# Mutating a nanobody against a putative bacterial metal chaperone

The surface covered by this nanobody spanned a helix, neighbouring strands and several loops of its target, a putative metal chaperone from bacteria. It offered hydrophobic side chains interspersed with polar and charged ones. All structures and outcomes described here were computed by a predictive model, and none was tested experimentally.

Target sequence: MINNIEGFTSVSYETFEPFSLRKFQYFLDNQISQNVFRAKGILWFMESERKHIFHLSGKRFSLDDEEWTKEKSNKIVLIGKNLDHQTIKNQLSSCRFNSD

Starting nanobody, numbered sequentially along the chain: QVQLVESGGGSVQAGGSLRLSCAASGKTSLINGMGWFRQAPGKEREGVAALNLLDGSTYYADSVKGRFTVSLDNAKNTVYLQMNSLKPEDTALYYCAAPILSFGRYNDPEFYKYWGQGTQVTVSA

Predicted starting complex, target first:
């Protein structure tokens, strides 16, 4: 039996602007849909000179760090069921350091 | 990128008080929370108290609730643990620790990236 559930979607977001660490924490605490089961990202925070590797699986996440070897950017993919893609992209766009 | 240094440990008789300090230095804008842990000989490290640096909310383990208070001095980048009504069972090595991101996981050491070296607290009967 295939364990995949019909209705899985993925949302990708990319920006060449840095995120605010505090805005991204707010996204994780208050905005991220409970239907997101997995996420993976390479994150650039204004507060940090290092590349951050973000993983989310269920309710657990990790954030490792290493040196940048390429142009800095934020790239994140969220995987879940019945996700509102536009809402998620707007929420992530609001994490940018200079967003209003 | 963040260094944490604990101080304020020592010996005290039961019923006494101590105040631990955790001074943060380096890229302190990288941390959104701070937790206190303790480890007695032969026991696992346990979460004691935590402070969310974004909204000021706090957490306390049941064994210390009402006796311990965590607070922040923004001007000194220092978090304090005020320990009152100390008991011999509070004897342990106390660590402060900081996560980069916090998600209500104040008592799980896996979410803490930066750790101090620890300060000893000894409470005699």
């Amino acid at each position: 039996m295939i364990n995949n559930i019909e209705g899985f979607t993925s949302v990708s977001y990319e920006t060449f602007e840095p995120f605010s660490l505090r805005k991204f924490q707010y996204f994780l605490d208050n905005q991220i849909s409970q239907n997101v089961f997995r996420a993976k990202g390479i994150l650039w925070f204004m507060e940090s000179e290092r590349k951050h590797i973000f993983h989310l699986s269920g309710k657990r996440f990790s954030l490792d760090d290493e040196e940048w070897t390429k142009e800095k950017s934020n790239k994140i993919v969220l995987i879940g069921k019945n996700l509102d893609h536009q809402t998620i992209k707007n929420q992530l766009s609001s994490c940018r350091f200079n967003s209003d | 990128q963040v260094q944490l240094v604990e101080s304020g440990g020592g010996s005290v008789q039961a019923g006494g008080s101590l105040r631990l300090s955790c001074a943060a230095s380096g890229k302190t804008s990288l941390i959104n929370g701070m937790g206190w842990f303790r480890q007695a000989p032969g026991k696992e490290r346990e979460g004691v108290a935590a402070l969310n640096l974004l909204d000021g909310s706090t957490y306390y383990a049941d064994s210390v609730k009402g006796r311990f208070t965590v607070s922040l001095d923004n001007a000194k980048n220092t978090v304090y643990l005020q320990m009152n009504s100390l008991k011999p069972e509070d004897t342990a090595l106390y660590y402060c620790a900081a996560p980069i991101l916090s998600f209500g996981r104040y008592n799980d050491p896996e979410f803490y990236k930066y750790w101090g070296q620890g300060t000893q607290v000894t409470v005699s009967a």

Initially, the binder's CDR1 lay against target R22 and E47 to E49, while CDR2 met R22 and Q25. CDR3 covered a hydrophobic patch including target L21, F24, L28, F61 and L63. Each mutant was made from the current lead and compared with it, and all mutations refer to the binder.

## N32L and F111L

The binder was changed by N32L and F111L, and enhanced binding was predicted. In CDR1, N32 had hydrogen-bonded to target R22, whereas leucine nestled against L21, R22 and Q25. In CDR3, L111 rested against target F61, which phenylalanine had only grazed. Binder Q1 also gained hydrogen bonds to target S48 and E49. Closer packing may have helped at either site, and this mutant became the lead.

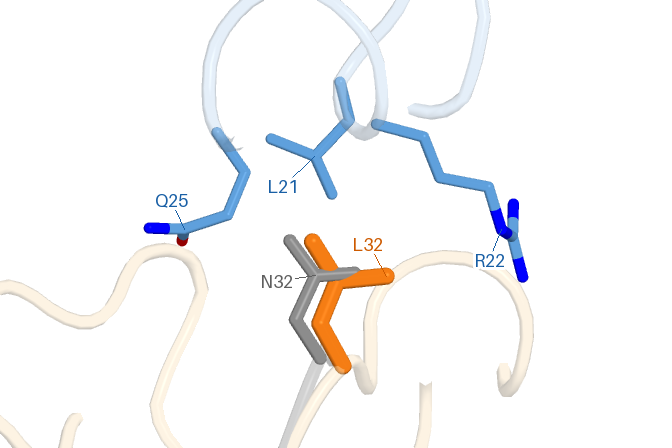
N32L beside target L21, R22 and Q25, with the old side chain gray, the new one orange and target residues blue. The close-ups each come from a single predicted structure, whose polar contacts are dashed; the text goes by what most predictions agree on, which may be fewer bonds.

## S29E and L32N

The takeaway for S29E with L32N was that predicted binding deteriorated sharply. Binder S29 had lightly brushed target L21 and E47, and L32 had lain against the helix. Both CDR1 positions became more polar, but no reliable complex emerged to show what went amiss.

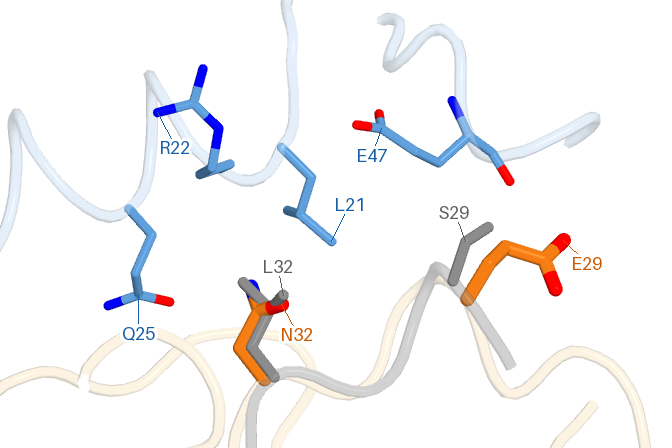
S29E and L32N near target L21, R22, Q25 and E47.

## L32N and L54G

Compared with the current lead, the L32N and L54G mutant was expected to bind more weakly. N32 only skimmed the helix, and glycine in CDR2 gave up leucine's contacts with target R22 and Q25. Binder Q1 lost its hydrogen bonds too. Together, these losses may have outweighed a new contact between binder L101 and target F45.

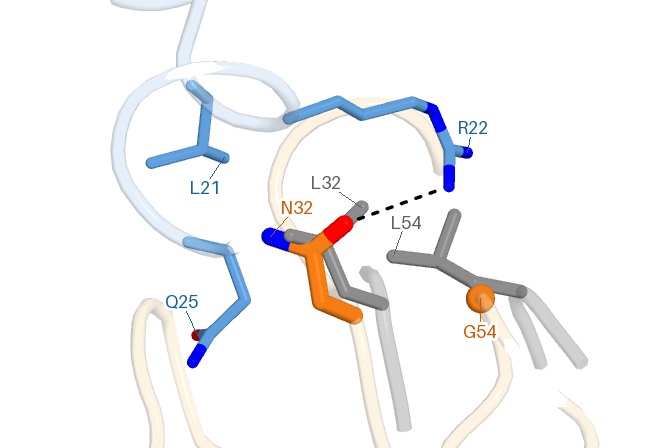
L32N and L54G beside target L21, R22 and Q25.

## P99L

The P99L mutant was set against the current lead, and its modelled binding was superior. Neither residue at this CDR3 position made lasting contact with the target, but nearby binder L101 now reached target F45. Proline restricts the backbone, so replacing it may have let the loop settle differently. This mutant became the lead.

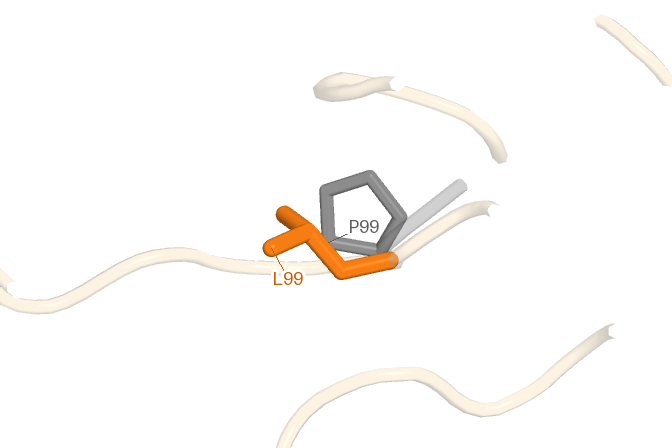
P99L, with no target residue close enough to be drawn.

## K27Y and I100Y

With K27Y and I100Y, the nanobody was predicted to bind far less strongly than the current lead. Binder K27 had formed a salt bridge with target E49, and I100 had fitted against target L21 and L63. The mutant could not be placed with confidence. The lost charge, the bulk of a ring at 100, or both may have been responsible.

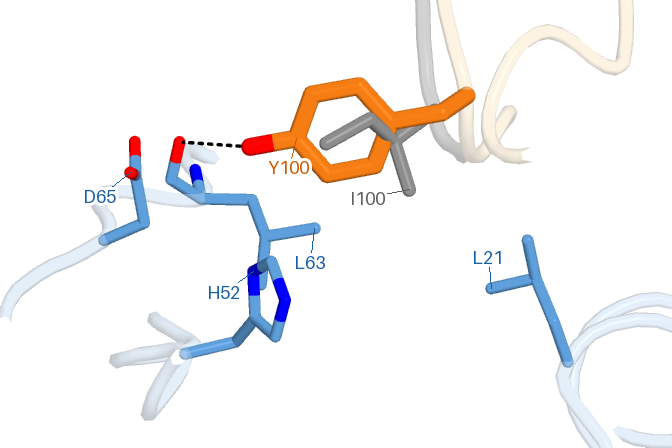
I100Y among target L21, H52, L63 and D65.

## S29A, L30I and F103W

The computed binding verdict for S29A, L30I and F103W was much worse, with no dependable binding geometry. In the lead, the S29 backbone hydrogen-bonded to target R22, L30 leaned on target E47 and S48, and F103 met target L28, L56 and F61. Tryptophan may have been too large, although the CDR1 mutations could equally have contributed.

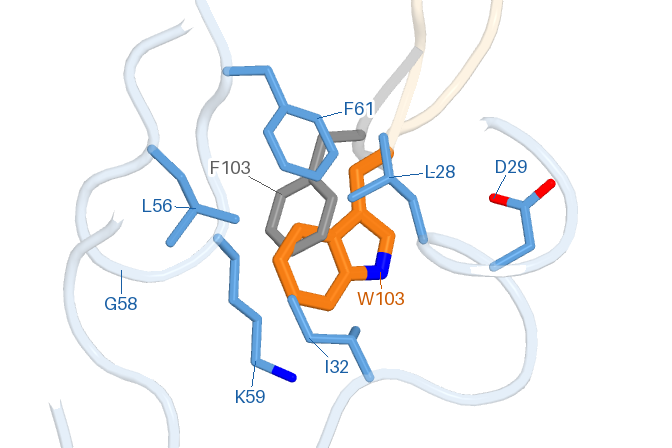
F103W near target L28, L56, K59 and F61.

## L54S and F103A

Introducing L54S and F103A impaired predicted binding. Serine kept only a glancing contact with target R22, while alanine retained target F61 but no longer reached L28 or L56. Binder L101 also lost target F45. Removing the ring at 103 plausibly left hydrophobic surface uncovered, though its effect was not isolated.

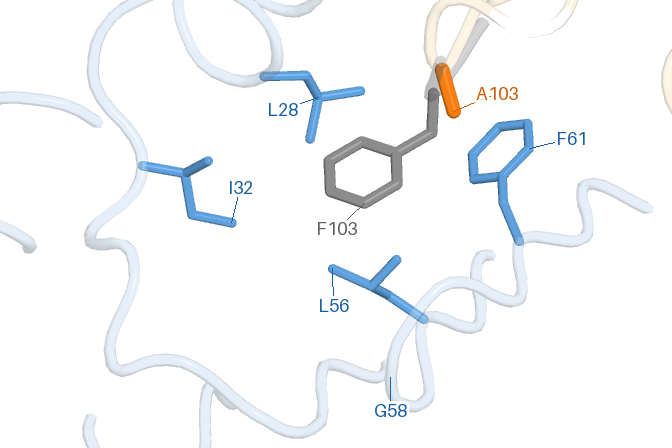
F103A facing target L28, L56 and F61.

## S29G, L54F and F103I

For S29G, L54F and F103I, the takeaway was a steep decline in modelled binding. G29 lacked the backbone hydrogen bond to target R22, F54 kept R22 but lost Q25, and binder L32 slipped off target L21 and R22. Isoleucine at 103 retained phenylalanine's partners, so a loosened hold on the helix was one possible explanation.

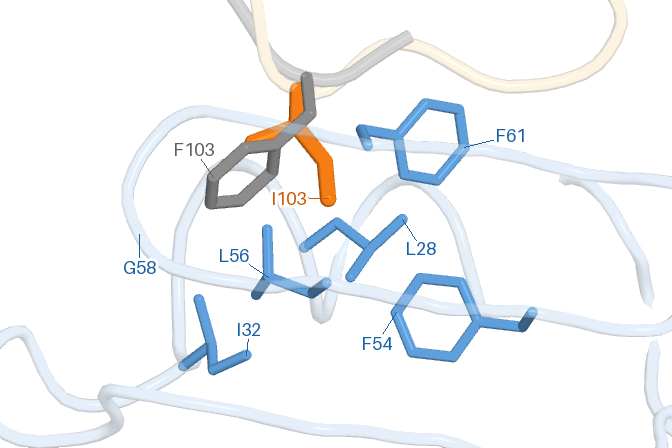
F103I among target L28, L56 and F61.

## L101V

Relative to the current lead, L101V was expected to bind far more weakly, and its placement was uncertain. Leucine had sat amid target L21, F24, Q25, L28, F45, F61 and L63. Valine is also hydrophobic, but it is shorter and branches next to the backbone, so it probably could not fill this pocket.

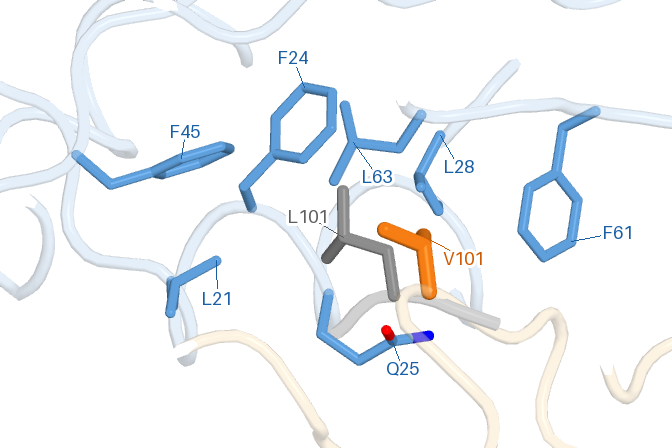
L101V surrounded by target L21, F24, Q25, L28, F45, F61 and L63.

## L30F, I100G and S102T

Set against the current lead, the L30F, I100G and S102T mutant showed greatly inferior predicted binding and no trustworthy pose. It added bulk beside target E47 and S48, removed the side chain covering target L21 and L63, and added a branch where the binder backbone bonded to target Q25. Any of these could have disturbed the fit.

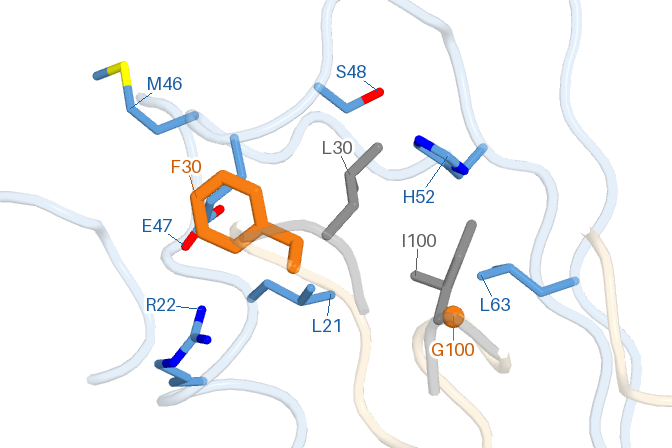
L30F and I100G, laid onto the earlier design's pose, near target L21, E47, S48 and L63.

## L32K and L111H

The L32K and L111H mutant was computed to bind much less strongly, and no convincing complex was found. Lysine put a positive charge where leucine had touched target R22, inviting repulsion. Histidine offered a polar ring where leucine had met target F61. Either mismatch might explain the result.

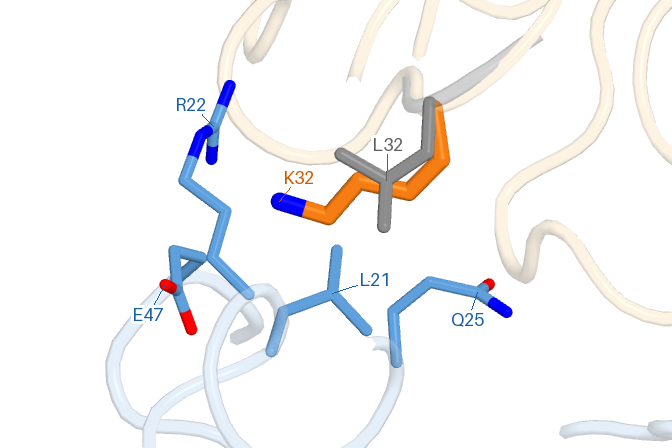
L32K, laid onto the earlier design's pose, near target L21, R22, Q25 and E47.

## S102A

The verdict for S102A was that predicted binding held about steady. The hydrogen bond to target Q25 came from the binder's backbone and survived, suggesting that the serine hydroxyl was dispensable. The lead was unchanged.

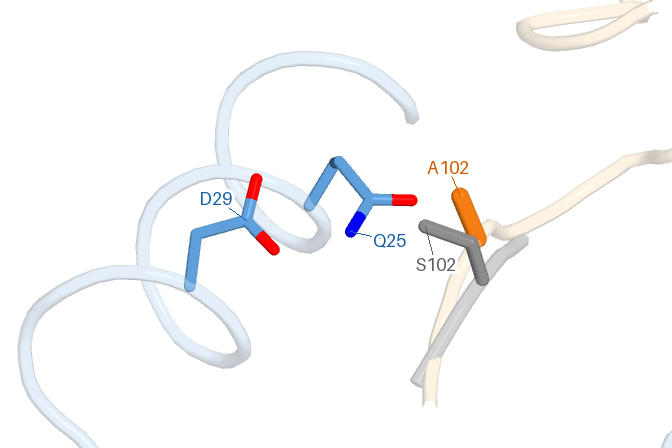
S102A beside target Q25 and D29.

## L32I

The binder was changed by L32I, with essentially no net effect on modelled binding. Isoleucine kept target L21 and Q25 but lost R22, and binder L101 lost target L21 and F45. These particular contacts were apparently not decisive, and the lead stayed in place.

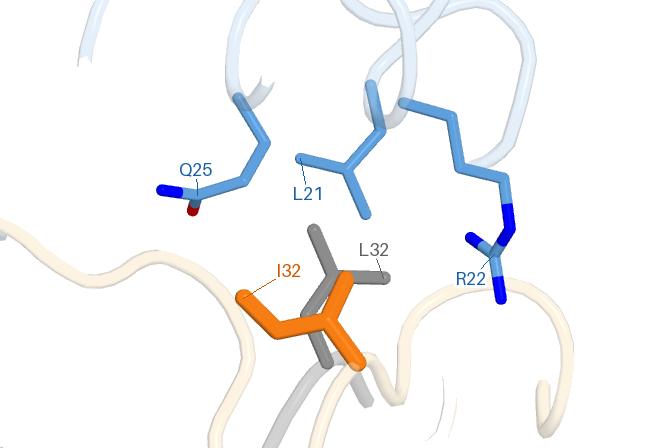
L32I beside target L21, R22 and Q25.

## L32N, S102A and F103Y

With L32N, S102A and F103Y together, predicted binding improved. N32 hydrogen-bonded to target R22 and lay against Q25, A102 kept its backbone bond, and Y103 preserved the contacts with target L28, L56 and F61. New hydrogen bonds joined the binder I31 backbone to target R22 and binder Y106 to target D29, while binder K27 lost its salt bridge.

This mutant became the lead. L32N had appeared in two poorer mutants, so its value seemed to depend on the surrounding residues.

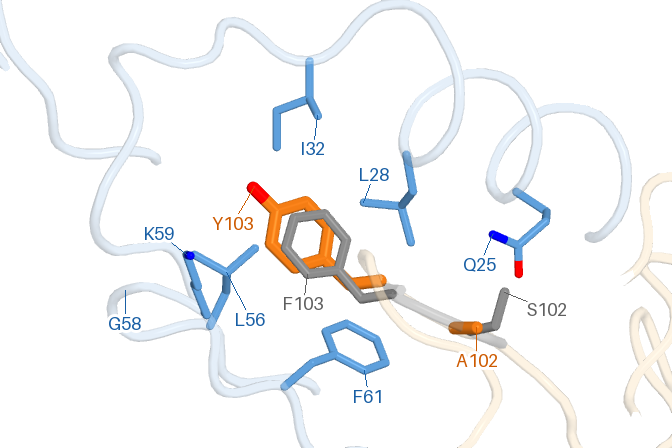
F103Y and S102A near target Q25, L28, L56 and F61.

## S29E and L54G

Compared with the current lead, the S29E and L54G mutant was expected to bind more tightly. E29 stayed against target E47 but lost the backbone bond to R22, G54 scarcely met R22, and binder Y103 left target L28. However, binder N32 gained a hydrogen bond to the target L21 backbone, and binder Y106 gained one to target Q25.

The mutated side chains offered no obvious explanation, so the gain may have come from repositioned loops. Both mutations, each previously part of a poorer mutant, were carried forward.

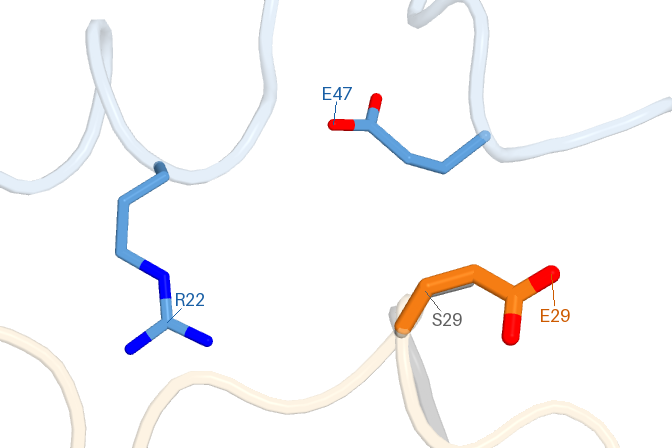
S29E near target R22 and E47.

## L111F and K113Y

Against the current lead, the L111F and K113Y mutant was far inferior in predicted binding, with no well-defined pose. Binder L111 had been only lightly touching target F61, but K113 had formed a salt bridge with target D65. Losing that charge pair was a plausible cause, although added bulk at 111 could not be excluded.

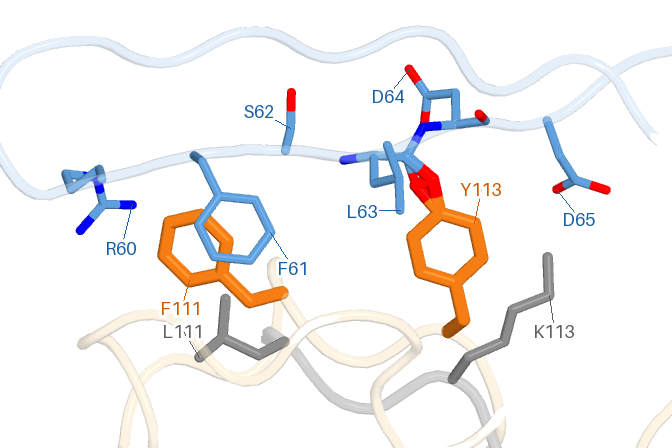
L111F and K113Y near target F61, L63 and D65.

## The final design

The best design combined S29E, L54G, P99L, S102A, F103Y and F111L, with position 32 back to asparagine. It had a confidently modelled interface and far better predicted binding than the starting nanobody.

Final sequence: QVQLVESGGGSVQAGGSLRLSCAASGKTELINGMGWFRQAPGKEREGVAALNLGDGSTYYADSVKGRFTVSLDNAKNTVYLQMNSLKPEDTALYYCAALILAYGRYNDPELYKYWGQGTQVTVSA

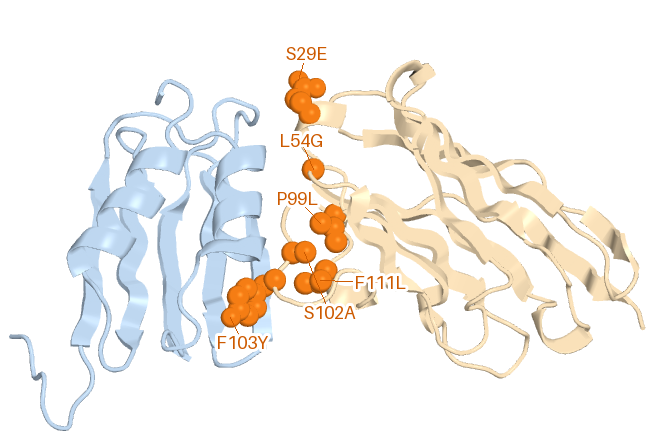
The final complex, with the target pale blue, the binder pale orange and side chains that differ from the start as orange spheres.

## What this target wants from a binder

The predictions favored a hydrophobic CDR3 core, with leucine at 101 filling the pocket around target F24, F45 and F61, and isoleucine at 100 covering target L21 and L63. They also favored a small residue at 102, phenylalanine or tyrosine at 103, and leucine over proline at 99.

Around that core, the best design had binder N32 and Y106 hydrogen-bonding to the target helix, binder L30 against target E47 and S48, and binder K113 paired with target D65. Suitable residues at 29, 32 and 54 depended on context.

The clearest change to avoid was shortening L101 to valine. Tyrosine or glycine at 100, tryptophan, isoleucine or alanine at 103, lysine at 32, and tyrosine at 27 or 113 were also disfavored, though only in combination with other mutations.